The target was a bacterial acylphosphatase.

Target sequence: MKKTMHCFVSGRVQGVCFRMETCEQAQLFGLTGWVRNLPDGRVEVMASGEETQLKQLRDWLKQGPDLARVLNVEYEELEHQEFDGFTIR

Starting minibinder sequence: RTRREARRERLEQILDDFSELAAGLSPDRLERFAERGEVPSDSPRMARFIRFARRELRRIDRAFA

Modelled complex:
Amino acid sequence: MKKTMHCFVSGRVQGVCFRMETCEQAQLFGLTGWVRNLPDGRVEVMASGEETQLKQLRDWLKQGPDLARVLNVEYEELEHQEFDGFTIR
Amino acid sequence: RTRREARRERLEQILDDFSELAAGLSPDRLERFAERGEVPSDSPRMARFIRFARRELRRIDRAFA
């Protein structure tokens, strides 16, 4: 069953390749959506696909890149939305 | 917005994401490495960075085709 999740990642998460690696993981899991840096220092992720693969991405987001220090991942489930690929914004 | 502008903007976003490690790499240099498939060092992280840039440029090119 396809869903969309909206995540906010807090910590030392900008400038450490978080967006690039999120794109790589999401593409590997077959997810679509996007990732962007927020002005407040968080990383925002919108991802769509099967619930199993969405959970895999959420689990990865809790760790992030080697250089990142993830403090918290907040998420909510939304009605499924269609995206063209997975991109950096 | 033109194809050239879209490509430049994406290269700058990619460099910004790598900002703590992107010493001496300009958008023009990143574009050249991505176009030619060359990796300037033995760094695995740099190689991933270049390959990612190549994929993004190809996505943009297809969108303007």

All structures and binding outcomes described here were predicted by a model, and none was measured experimentally.

## Round 1: E20→D

After the binder mutation E20→D, the predicted affinity for the target was about the same. Glutamate had formed a salt bridge with target R12, rested against target G15 and shared a backbone hydrogen bond with it. Aspartate, one methylene shorter, kept all of these, which suggested that this loop position tolerated either length of acid. The starting design remained the parent, the best design so far and the basis for the next mutation.

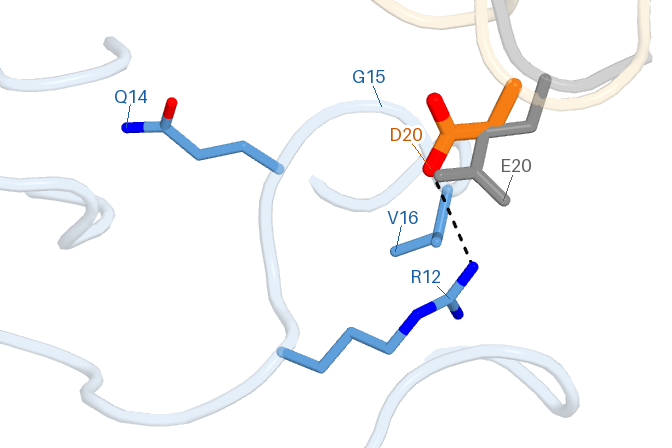
E20→D near target R12, Q14, G15 and V16, with the old side chain in gray, the new one in orange and target residues in blue. Only one of the repeated predictions is pictured each time, with dashes for its possible hydrogen bonds; the discussion ignores those that don't recur across predictions.

## Round 2: D17→G

If given D17→G, the binder was expected to bind the target worse. In the parent, this first-helix aspartate formed a salt bridge with target R19 and hydrogen bonds to the backbone of target R19 and M20, while its own backbone paired with target V16 and C17. The variant could not be placed reliably, but glycine has no side chain, and loss of the carboxylate was the likely cost. The parent was retained.

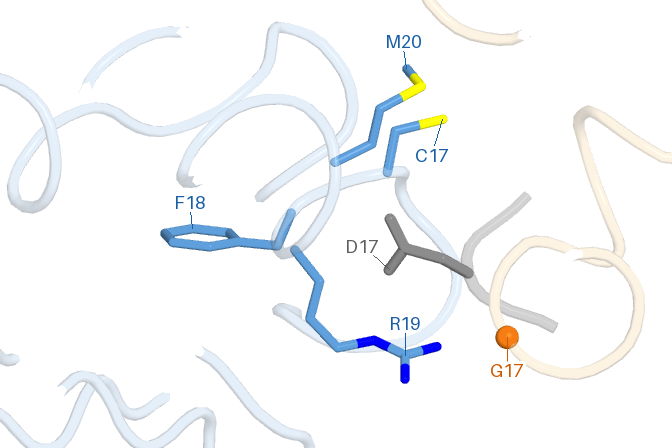
D17→G beside target C17, F18, R19 and M20.

## Round 3: F52→Y

Checked in silico, F52→Y looked like a downgrade. F52, on the binder's third helix, lay against a nonpolar patch formed by target M20, C23 and I88. Tyrosine kept the ring but added a hydroxyl, which may have lacked room or a hydrogen-bonding partner there. No dependable structure emerged to test that idea, and the mutation was dropped.

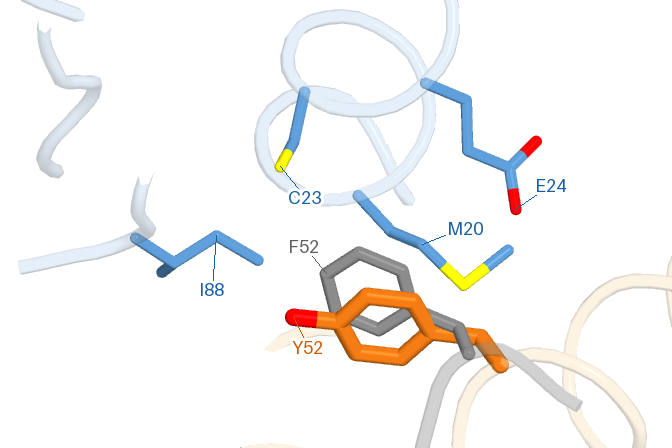
F52→Y with target M20, C23, E24 and I88.

## Round 4: D16→N and E20→N

Following D16→N and E20→N, the binder was predicted to hold the target less tightly. Binder D16 had formed a salt bridge with target R19, and binder E20 another with target R12. Asparagine can hydrogen bond but carries no charge, so weaker attraction to these arginines was a plausible cause. The variant's placement was uncertain, and neither mutation could be blamed individually. Both acids stayed.

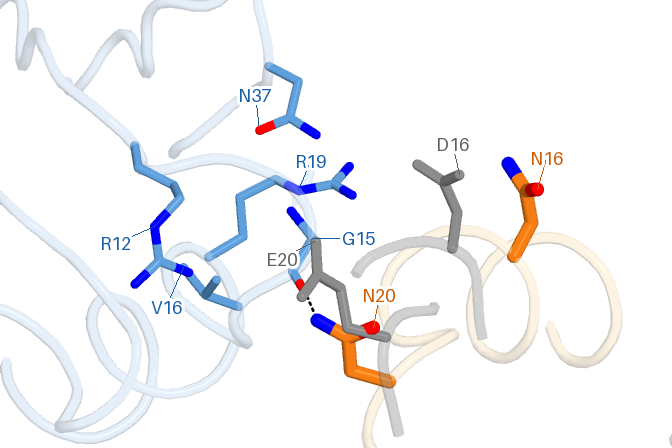
D16→N and E20→N with target R12, G15, V16, R19 and N37.

## Round 5: F52→R

The model suggested that F52→R hindered recognition of the target, and it settled on no clear binding geometry. A flexible, positively charged side chain replaced the ring that had covered target M20, C23 and I88. Arginine is costly to strip of water and probably made a poor partner for this greasy surface. The parent was unchanged.

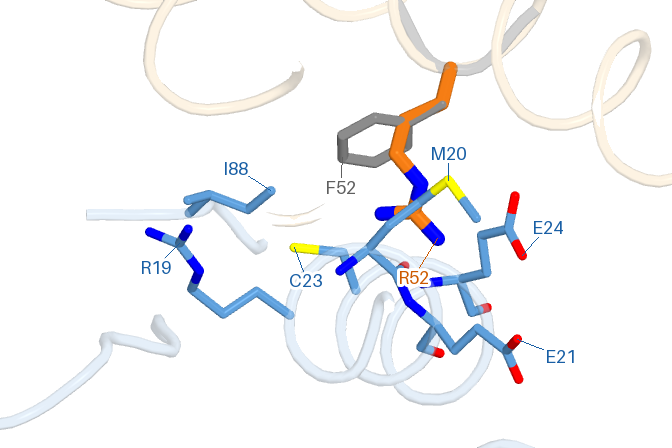
F52→R superimposed on the parent's pose, near target M20, C23, E24 and I88.

## Round 6: F18→A and L21→Y

After F18→A and L21→Y, the computed affinity was higher. Binder F18 had leaned on target C17, whereas the small alanine only grazed target G15 and C17. In the adjoining binder loop, L21 had touched target L67, and the larger tyrosine reached both L67 and C17.

Packing against target C17 thus passed from one aromatic side chain to another. Removing the first ring may have made room for the second, although neither mutation was tested alone. Both were carried forward in the new parent.

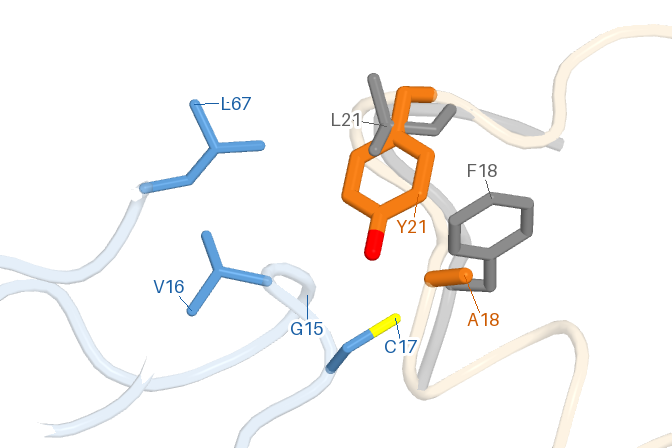
F18→A and L21→Y with target G15, V16, C17 and L67.

## Round 7: R45→L and F52→V

Given R45→L and F52→V together, the binder was predicted to bind worse. In the current parent, R45 formed a salt bridge with target D66, having paired with target E21 in the starting design. Leucine could supply no such charge, and valine offered less surface than F52 to target M20, C23 and I88. Either loss might have mattered, and the modelled complex was too uncertain to say more. Neither mutation was kept.

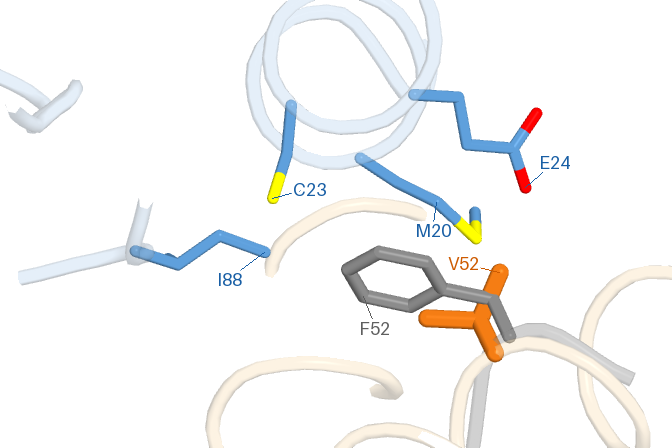
F52→V, one of the paired mutations, with target M20, C23, E24 and I88.

## Round 8: R45→K

In silico, R45→K looked like a wash. Lysine preserved the positive charge on the third helix, but it lost the salt bridge to target D66 and found no lasting partner. That particular bridge therefore seemed to contribute little, although a general benefit from the charge remained possible. The parent kept its arginine.

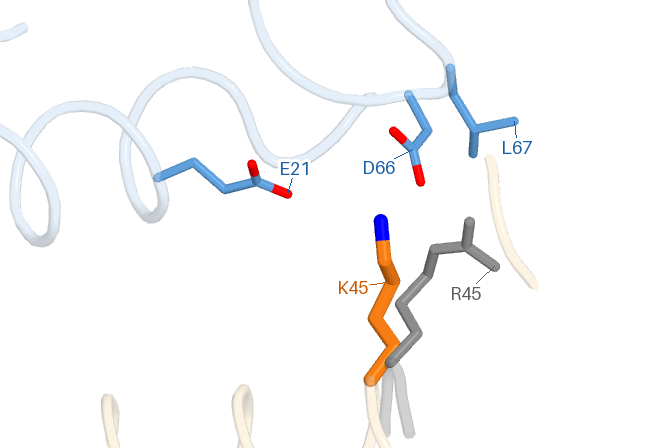
R45→K near target E21, D66 and L67.

## Round 9: D17→T

Following D17→T, the binder was expected to bind less tightly than the parent. The parent's aspartate accepted hydrogen bonds from the backbone of target F18, R19 and M20 and formed a salt bridge with R19. These residues begin a target helix, where exposed backbone NH groups make a natural site for an anion.

Threonine kept a backbone hydrogen bond with target C17 and lay against target R19, M20 and I88, but the carboxylate's interactions and the backbone bond to target V16 disappeared. Elsewhere, binder Q13 gained a hydrogen bond to the backbone of target I88, the backbone of binder D16 bonded to target R19, and binder R45 met target L67. These gains apparently did not compensate, and the mutation was discarded.

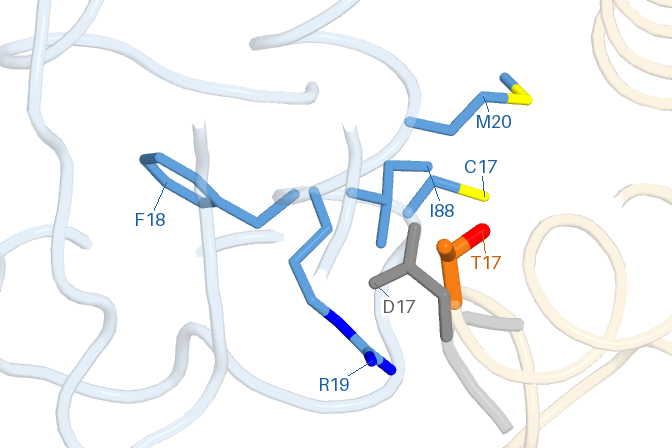
D17→T with target C17, F18, R19, M20 and I88.

## Round 10: D16→S and D17→Y

The model suggested that D16→S with D17→Y severely hindered recognition. Both aspartates had formed salt bridges with target R19, so the pair removed two neighbouring charges and put a bulky ring where a compact carboxylate had met the target backbone. Lost attraction and crowding were both plausible, but no trustworthy pose distinguished them or apportioned the effect. The parent stood.

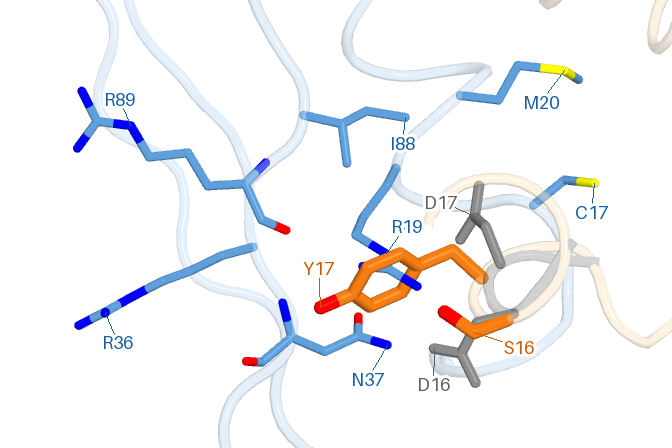
D16→S and D17→Y overlaid on the parent's pose, near target C17, R19, M20, N37 and I88.

## Round 11: D17→E

After D17→E, the predicted affinity was far lower, and the binder had no well-defined position on the target. Glutamate retained the negative charge, so charge alone could not account for the preference for aspartate. The extra methylene probably prevented the carboxylate from meeting the backbone of target F18, R19 and M20 while the binder's main chain stayed paired with target V16 and C17. Aspartate was kept.

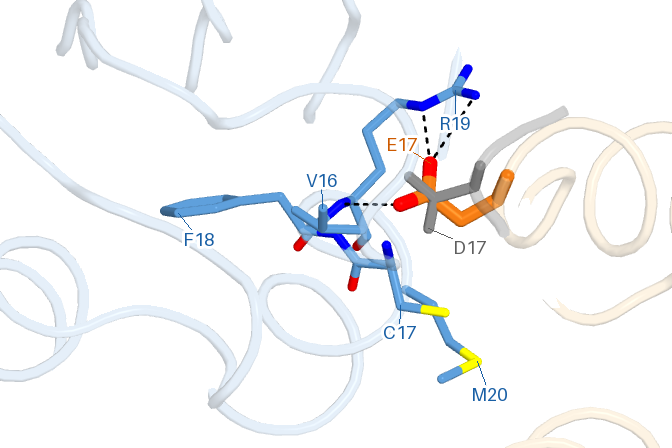
D17→E beside target V16, C17, F18, R19 and M20.

## Round 12: D17→N

If given D17→N, the binder was expected to bind far worse. Asparagine nearly matches aspartate in size, but exchanges one oxygen for an NH2 group and is neutral. It could not form the salt bridge with target R19 and may have turned a hydrogen-bond donor toward the target's backbone donors, although no reliable structure showed this. Together with round 11, the result implied that the site needed both the charge and the length of aspartate. The mutation was not adopted.

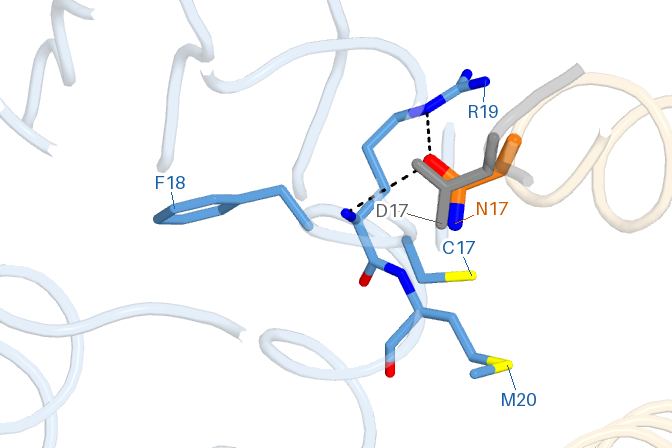
D17→N with target C17, F18, R19 and M20.

## Round 13: S19→G

Checked computationally, S19→G looked like an upgrade. This binder loop residue only brushed target G15, whether as serine or glycine, and neighbouring binder E20 lost its packing and backbone hydrogen bond with G15. The contacts did not explain the gain. Glycine can adopt backbone angles that are unfavorable for other residues and may have eased the turn out of the first helix. The variant became the parent.

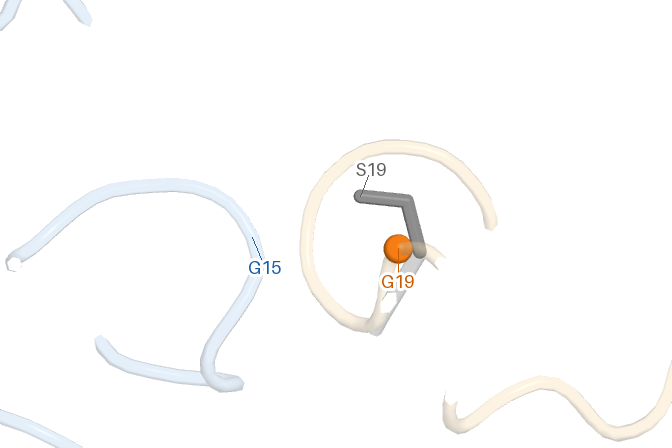
S19→G near target G15.

## Round 14: R48→Y and F52→V

Following R48→Y and F52→V, the binder was predicted to bind much less tightly, with no convincing docked arrangement. Binder R48 had lain against target E21 and formed salt bridges with target E21 and E24, acids one helical turn apart. Tyrosine could not match their charge, while valine probably covered less of target M20, C23 and I88. F52→V had also appeared in round 7, but never alone, so its share of the loss was unknown. Both mutations were set aside.

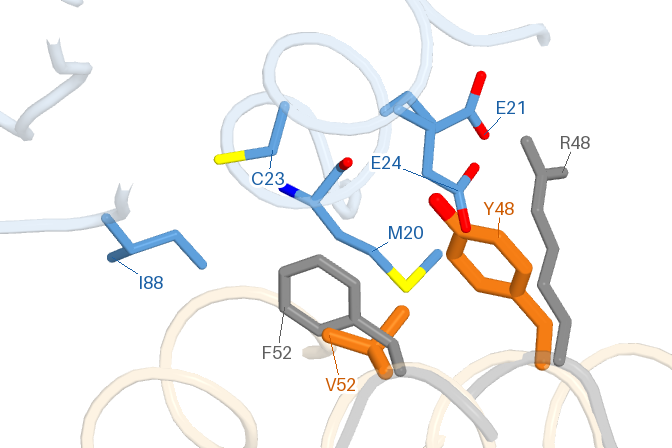
R48→Y and F52→V placed on the parent's pose, with target M20, E21, C23, E24 and I88.

## Round 15: A18→D

The model suggested that A18→D strongly hindered recognition. Binder A18 made only glancing contact with target G15 and C17, so lost packing hardly explained the result, and the variant's pose was unresolved. The position had accommodated the nonpolar phenylalanine and alanine. Aspartate may have been poorly solvated there, repelled binder D17 or destabilized the first helix. Alanine remained.

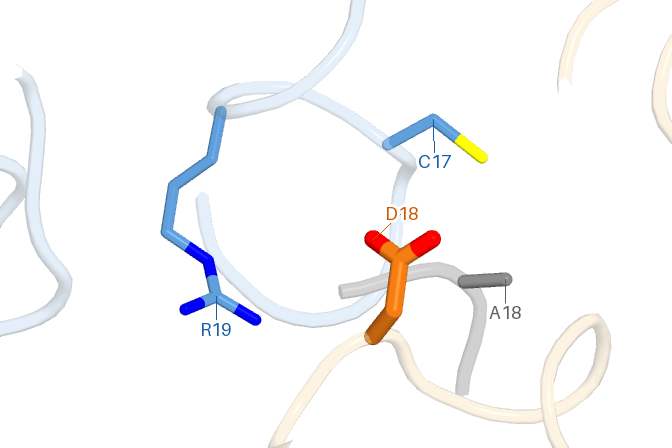
A18→D near target C17 and R19.

## Round 16: F52→N

After F52→N, the computed affinity was far lower, and the complex could not be modelled with confidence. A small polar amide was presumably a poor substitute for the ring against target M20, C23 and I88. As with tyrosine and arginine, the outcome fitted a site that preferred a large, wholly nonpolar side chain. The parent kept F52.

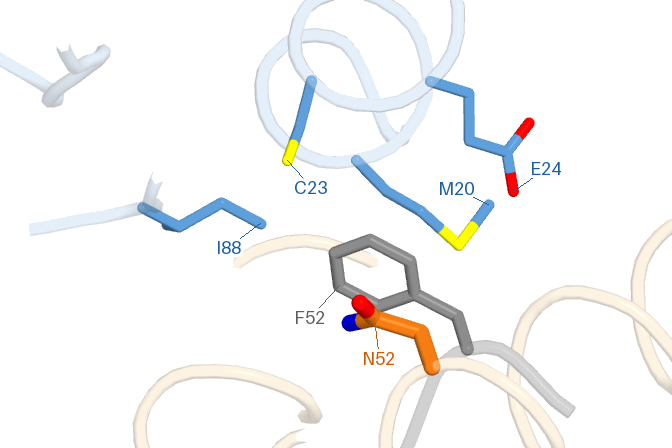
F52→N with target M20, C23, E24 and I88.

## Round 17: D17→R

Given D17→R, the binder was expected to bind far worse. The mutation reversed the charge facing target R19 and the backbone NH groups around it, and greatly lengthened the side chain. Repulsion and crowding were reasonable inferences, though the model offered no firm pose. The parent again stood.

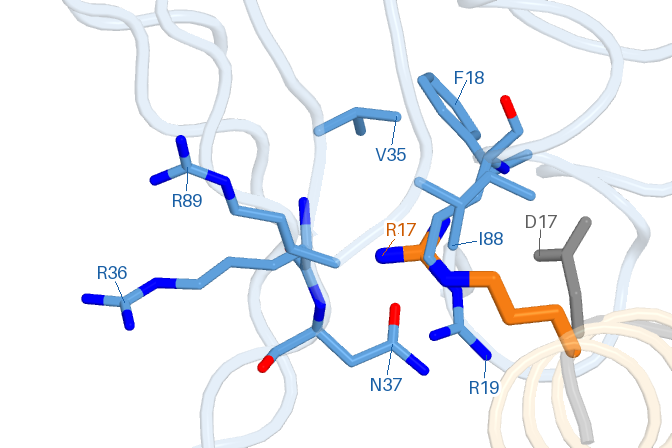
D17→R superimposed on the parent's pose, near target F18, R19, R36, N37, I88 and R89.

## Round 18: Q13→I

Checked in silico, Q13→I looked like a large upgrade. Q13, on the binder's first helix, had touched target I88 and hydrogen bonded through its backbone to target R19. Isoleucine gave up that bond and nestled against both target I88 and R89. Its branched hydrocarbon probably suited I88 and the aliphatic stem of R89 better than a polar amide had.

Other contacts shifted too. Binder D17 gained packing with target I88 and binder R48 with target E24, while binder Y21 lost contact with target L67 and binder R59 with target T87. Some of the benefit may therefore have come from a reseating of the binder. The mutation was kept.

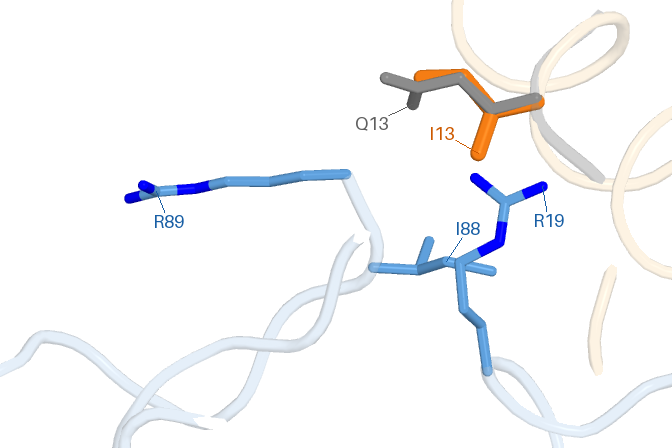
Q13→I with target R19, I88 and R89.

## What the predictions favored

The best design combined Q13→I, F18→A, S19→G and L21→Y. It was predicted to bind far better than the starting design, and its interface was modelled with confidence.

Final sequence: RTRREARRERLEIILDDAGEYAAGLSPDRLERFAERGEVPSDSPRMARFIRFARRELRRIDRAFA

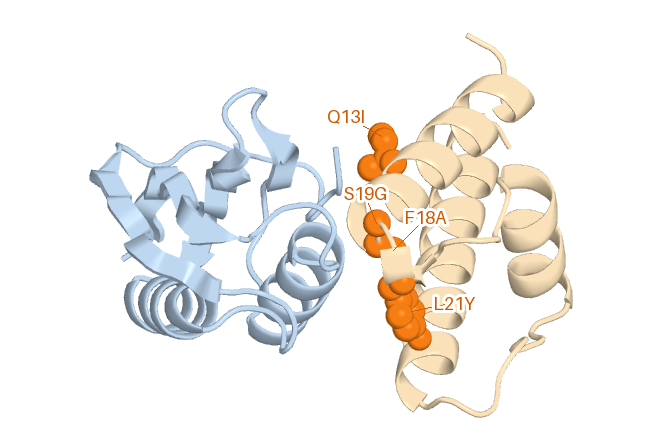
The whole final complex, with the target in pale blue, the binder in pale orange and the side chains that differ from the start as orange spheres.

Above all, the predictions favored aspartate at binder position 17, where it engaged the target backbone from V16 to M20 and paired with target R19. Every replacement fared worse, including the closely related glutamate and asparagine. They also favored nonpolar side chains around target I88: phenylalanine at binder position 52, which additionally covered target M20 and C23, and isoleucine at position 13, which reached target R89.

Charged binder residues completed the final interface. D16 paired with target R19, R48 with target E21 and E24, R55 with target E24 and R45 with target D66, while R59 hydrogen bonded to the backbone of target F86. The case for an acid at binder position 16 and arginine at 48 rested on contacts and paired mutations, and positions 55 and 59 were not varied. Positions 20 and 45 tolerated substitutions that preserved their charge.

Where the binder's first helix gave way to a loop, the predictions favored alanine at 18 together with tyrosine at 21, and glycine at 19. They disfavored aspartate at 18, neutralizing 16 and 20 together, polar or charged groups at 52, and any tested change to the length or charge of D17.